Student: The target is bacterial diaminobutyrate--2-oxoglutarate transaminase: MAAGLATLRFIKEQELPERARLLGERLQHRLDALADRQDCIGDVRGLGLMVGVEIVDGREQPDRLGHIPASPRLAAQIQQECLKCGLILEVGGRHSSVIRFLPPLIITEEQVDEIIDRFSEAVQAAREALSC

The starting nanobody, numbered sequentially along its chain, is: QVQLQESGGGLVQAGGSLRLSCKASGITLDDILVTWYRQAPGKERELVALIRDEAYIQTVDSVKGRFTISRDNVQNTVYLEMNNLKPEDTAVYYCNALDLDDFEKYWGQGTQVTVSS

Tutor: All structures and binding outcomes here come from computation rather than experiment.

Student: Binder L33 in CDR1 packs against target L47 and M50, and the backbone of D102 in CDR3 hydrogen-bonds to target R45. Is L33M with D102T a predicted improvement?

Tutor: No, it's a large step backward, with no reliable binding position. Either substitution could be responsible, and the starting design remains the baseline.

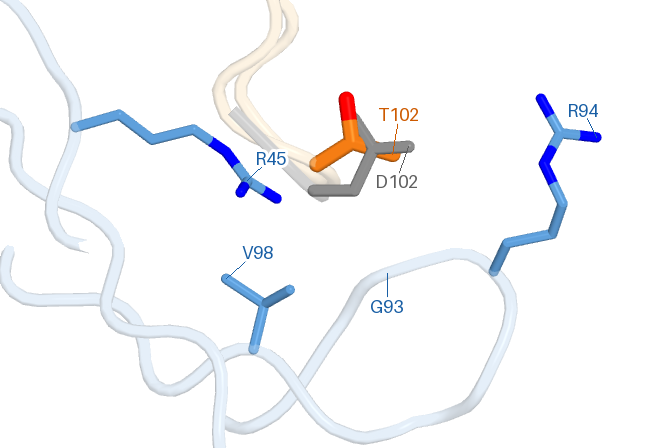
Binder D102T near target R45, G93, R94 and V98, with the old side chain gray, the new one orange and target residues blue. In every panel, a dashed line is a polar contact in that particular model; the text goes by what most predictions agree on, which may be fewer bonds.

Student: Binder Q58 in CDR2 rests on target P17. True or false: Q58E is predicted to bind less tightly than the baseline.

Tutor: False; it is predicted to bind more tightly and becomes the baseline. Glutamate keeps the P17 contact and adds negative charge, but the contacts don't explain the gain.

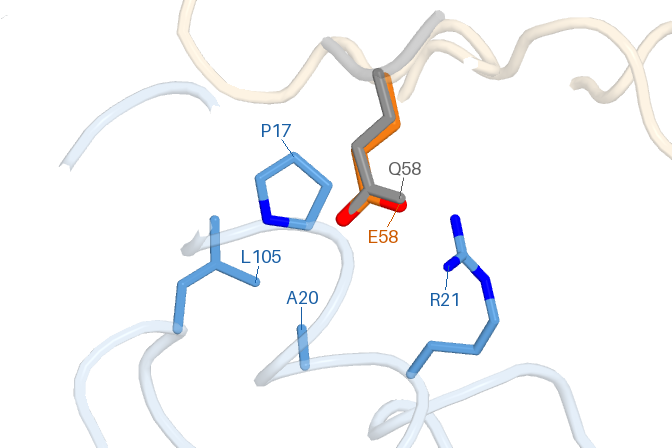
Binder Q58E with target P17, A20, R21 and L105.

Student: Binder Y56 in CDR2 packs on target M50 and L105, while D101 in CDR3 touches target G92 and hydrogen-bonds to the G93 backbone. Is Y56V with D101M modelled as beneficial, detrimental or neutral?

Tutor: Strongly detrimental, with no convincing placement. Losing either the aromatic ring or the short polar side chain could be the cause.

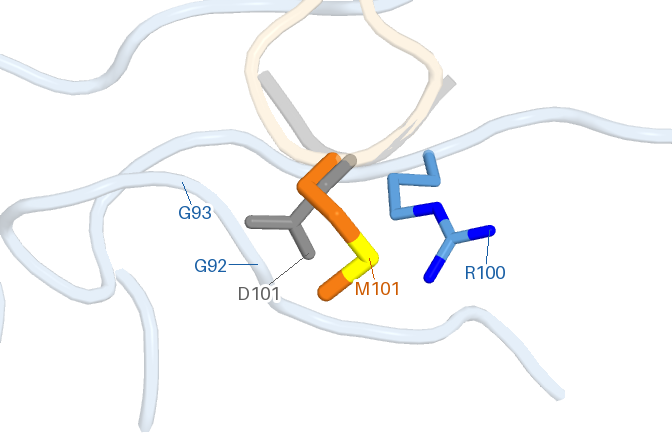
Binder D101M beside target G92, G93 and R100.

Student: Binder F103 in CDR3 nestles among target R45, M50, V51, G52, R100 and L102, and its backbone hydrogen-bonds to R45. How does F103A alter predicted recognition?

Tutor: It worsens greatly, leaving no dependable pose. Alanine's methyl group probably leaves empty the pocket that the ring fills.

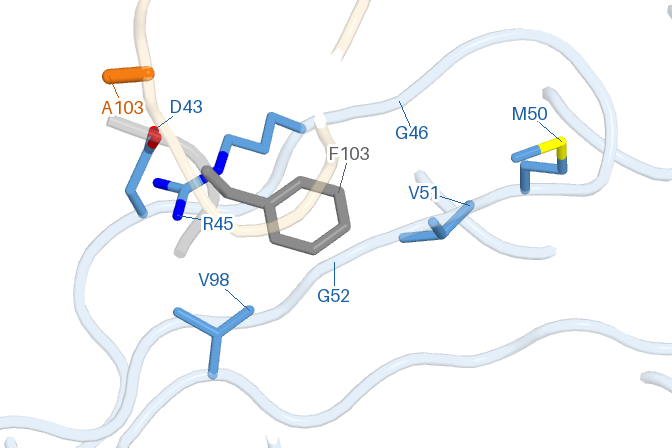
Binder F103A amid target R45, M50, V51, G52 and V98.

Student: Binder Y56 sits on target M50 and L105, and K105 in CDR3 touches target G46 and hydrogen-bonds to its backbone. Is Y56W with K105Q a predicted improvement?

Tutor: Yes, and both enter the baseline. The binder shifts: W56 packs on target L102, and Q105 keeps the G46 bond while touching target L47. Binder D31 gains a salt bridge to target R100, and framework Y37 and L47 reach target L47 and L105, respectively. Binder L33, L98 and L100 lose their respective contacts with target L47, G46 and M50. The new seating may cover the hydrophobic surface better, though neither substitution can be credited alone.

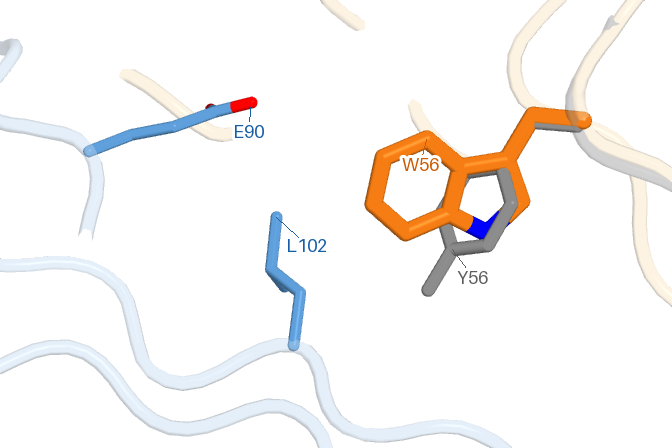
Binder Y56W near target E90 and L102, with the old binder laid onto the new pose.

Student: Binder T35 in CDR1 has no consistent target contact. True or false: T35P is expected to bind less tightly.

Tutor: True, predicted binding is much weaker. Proline only grazes target L47, while binder V60 loses target P17 and binder N96 loses target L47. Proline restricts the backbone and lacks an amide hydrogen, which may disturb its neighbours in this setting.

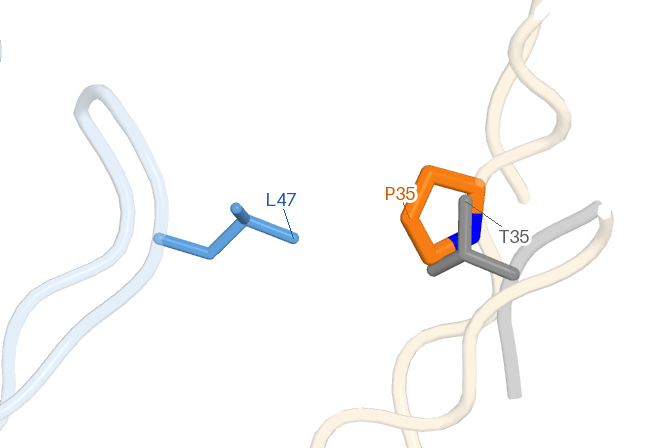
Binder T35P beside target L47.

Student: In CDR3, binder L98 lies against target M50, and D101 against target G93. Which predicted label fits L98A with D101F: beneficial, detrimental or neutral?

Tutor: Detrimental by a wide margin, with no settled pose. Alanine may sacrifice hydrophobic packing, or phenylalanine may crowd the glycine loop.

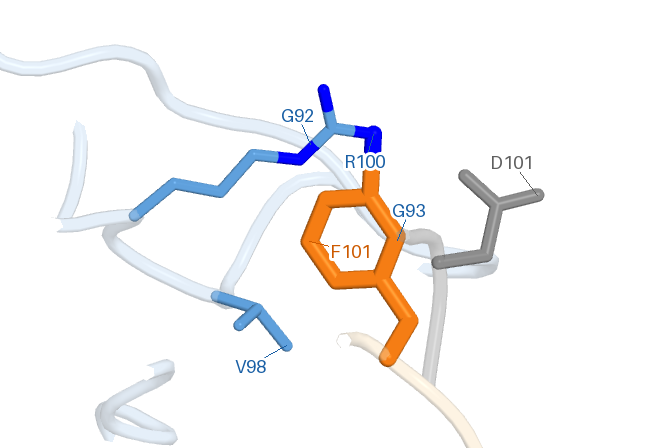
Binder D101F near target G92, G93, V98 and R100.

Student: Binder F103 now contacts target R45, M50, V51, G52, V98, R100 and L102. How does F103W alter modelled recognition?

Tutor: It worsens sharply, and no trustworthy placement emerges. Tryptophan's double ring is probably too large, so the pocket seems to need a particular shape as well as hydrophobicity.

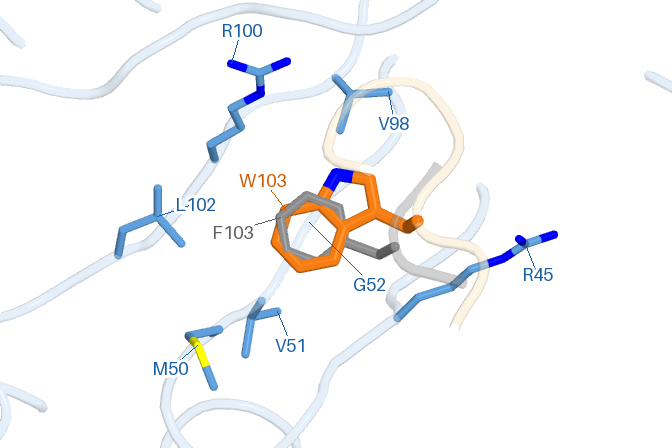
Binder F103W among target R45, M50, V51, G52, V98, R100 and L102.

Student: Binder L33 touches target M50, and F103 occupies that same pocket. Does L33V with F103Y improve predicted binding?

Tutor: No, it's a major step backward. V33 still reaches M50. Y103 hydrogen-bonds to the target's V51 backbone and packs on R45, V51 and G52, but loses M50, V98, R100 and L102. Binder N96 also loses target L47. Poorer pocket packing is plausible, though L33V could contribute.

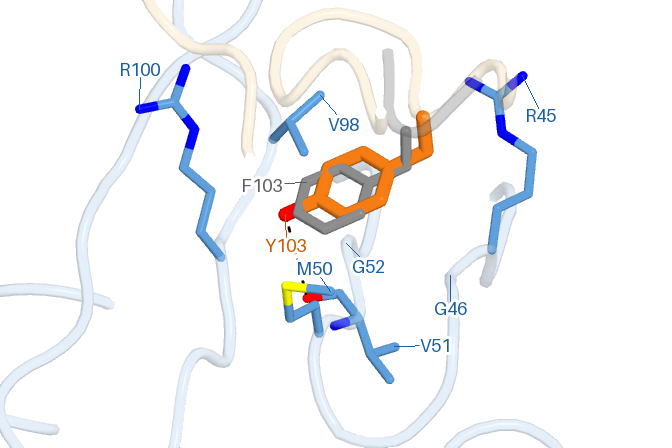
Binder F103Y with target R45, M50, V51, G52, V98 and R100.

Student: Binder T35 has no lasting contact, N96 in CDR3 touches target L47, and D101 touches target G93. True or false: combining T35P, N96V and D101N weakens predicted binding.

Tutor: False; predicted binding is much tighter, and all three join the baseline. P35 packs on target M50, V96 packs on target L47, and N101 adds a hydrogen bond to the G93 backbone, although binder D31 loses its salt bridge to target R100. Valine plausibly suits a leucine neighbour, and asparagine's amide can donate a hydrogen bond where charged aspartate cannot. Since T35P alone is unfavorable, its effect may depend on these partners, or they may outweigh its cost.

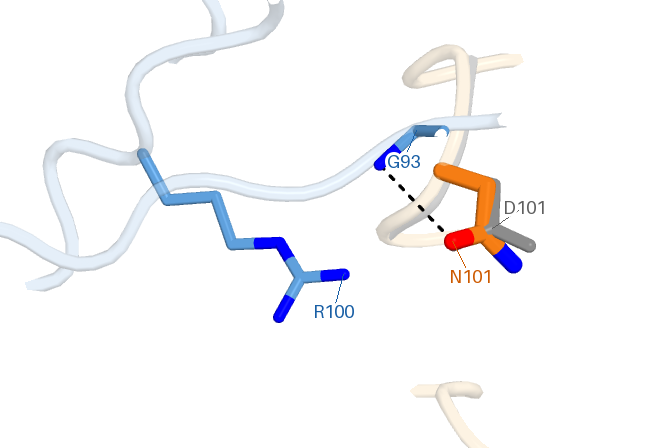
Binder D101N near target G93 and R100.

Student: Binder L100 in CDR3 packs on target R100 and L102, with a backbone hydrogen bond to R100. F103 contacts target R45, M50, V51, G52, V98 and R100. Is L100I with F103M predicted to be beneficial, detrimental or neutral?

Tutor: Very detrimental, without a credible binding position. Both remain hydrophobic, so shape may matter: isoleucine branches nearer the backbone, and methionine lacks a flat ring.

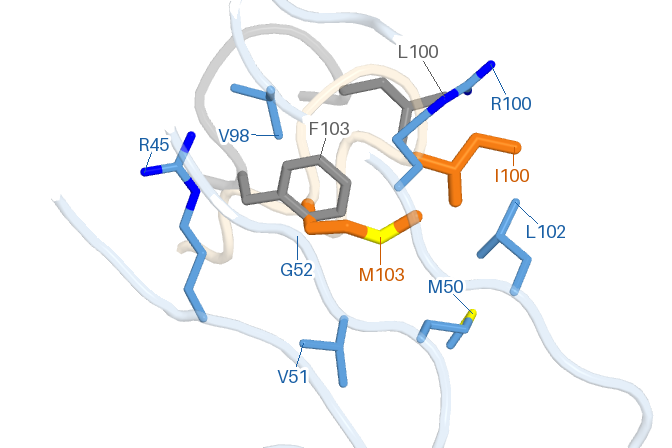
Binder F103M and L100I with target R45, M50, V51, G52, R100 and L102.

Student: Binder D31 in CDR1 only brushes target R100. E58 now packs on target P104 and L105 and hydrogen-bonds to the L105 backbone. How do D31E and E58D together alter predicted recognition?

Tutor: It worsens severely, with no reliable pose. The charges are unchanged, which points to length. Aspartate may fall short of L105, though D31E could also be to blame.

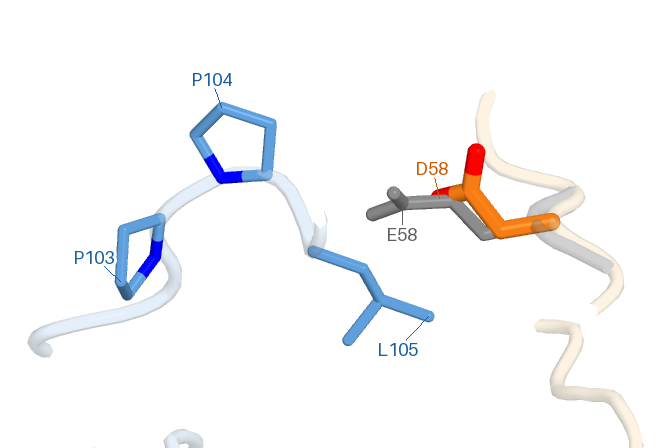
Binder E58D near target P103, P104 and L105, with the variant laid onto the earlier design's pose.

Student: Binder L100 lies on target R100 and L102, F103 fills its pocket, and neighbouring E104 forms a salt bridge with target R45. Is the variant with L100W, F103Y and E104Q a predicted improvement?

Tutor: No, it falls far behind and binds differently in the model. W100 packs on target M50, V51 and R100 and hydrogen-bonds to E90. Y103 moves to target G46, L47 and M50, and Q104 scarcely reaches M50. Tryptophan's contacts apparently cannot offset the displaced ring and lost salt bridge.

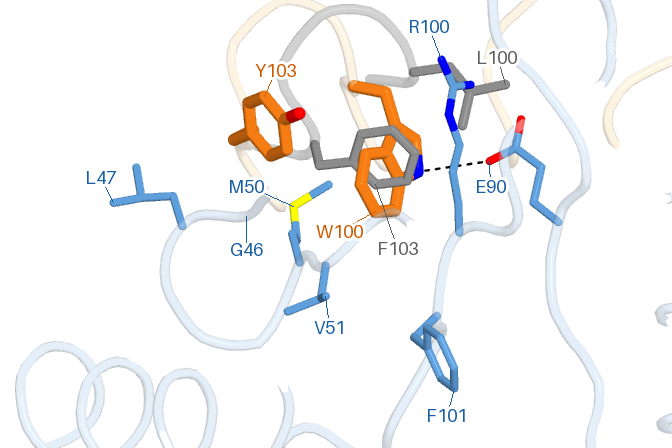
Binder F103Y and L100W with target G46, L47, M50, V51, E90 and R100, the old binder laid onto the new pose.

Student: Binder F103 still sits among target R45, M50, V51, G52, V98 and R100. True or false: F103Y alone is expected to bind less tightly.

Tutor: True, much less tightly in the prediction. Yet tyrosine keeps those contacts and adds a hydrogen bond to the V51 backbone. The contacts don't explain the loss; perhaps burying the hydroxyl costs more than the bond returns.

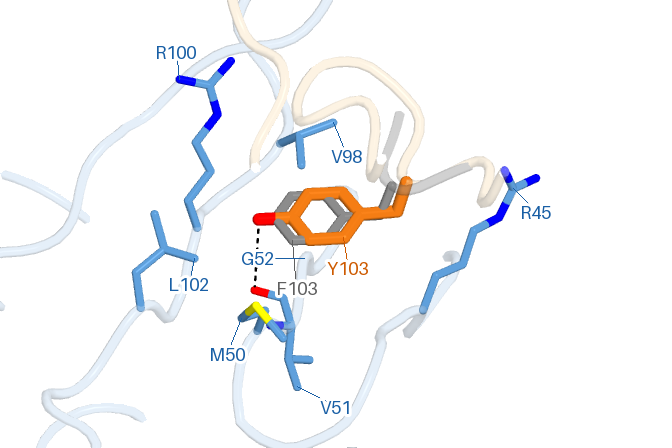
Binder F103Y surrounded by target R45, M50, V51, G52, V98, R100 and L102.

Student: Binder N101 touches target G93 and hydrogen-bonds to its backbone, with F103 in its usual pocket. Is N101E with F103M modelled as beneficial, detrimental or neutral?

Tutor: Heavily detrimental. E101 holds G93 only through a backbone-to-backbone bond, and M103 reaches only target V51 and G52. Both positions seem to lose their close fit, and their effects can't be separated.

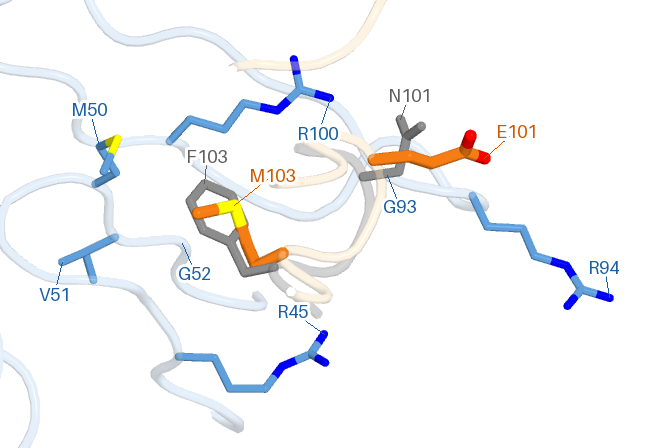
Binder F103M and N101E with target R45, M50, V51, G52, G93 and R100.

Student: Which design comes out best?

Tutor: The one carrying T35P, Y56W, Q58E, N96V, D101N and K105Q. It is predicted to bind far better than the start, with a confidently modelled interface: QVQLQESGGGLVQAGGSLRLSCKASGITLDDILVPWYRQAPGKERELVALIRDEAWIETVDSVKGRFTISRDNVQNTVYLEMNNLKPEDTAVYYCVALDLNDFEQYWGQGTQVTVSS

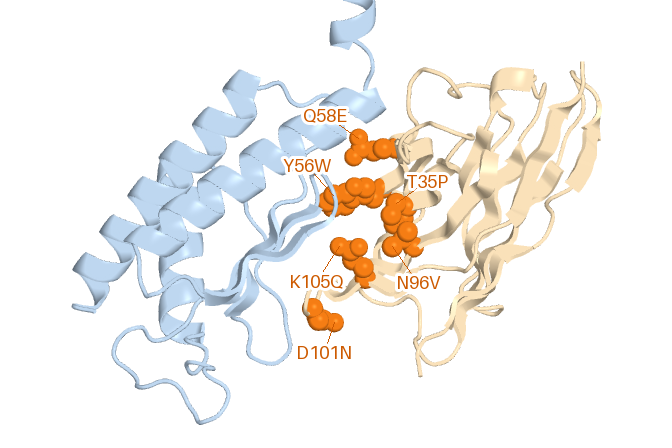
The final complex, with the target pale blue, the binder pale orange and side chains that differ from the start as orange spheres.

Student: What does this target want from a binder?

Tutor: The predictions most clearly favor phenylalanine at binder 103, in the pocket around target R45, M50, V51 and G52. Nonpolar surfaces surround it: binder L33, P35 and L98 cover target M50; Y37, V96 and W107 cover target L47; L100 and W56 meet target L102; and binder L47 and L50 meet target L105.

The favored design also offers polar side chains to the target's backbone: E58 to L105, N101 to G93 and Q105 to G46. Binder E104 and R52 form salt bridges with target R45 and E90, respectively. Many of these roles rest on contacts or combined substitutions, so they are less certain.

The predictions argue against making position 103 smaller, larger or more polar, and against T35P on its own. More tentatively, they disfavor long or bulky residues at 101 and a shorter acid at 58.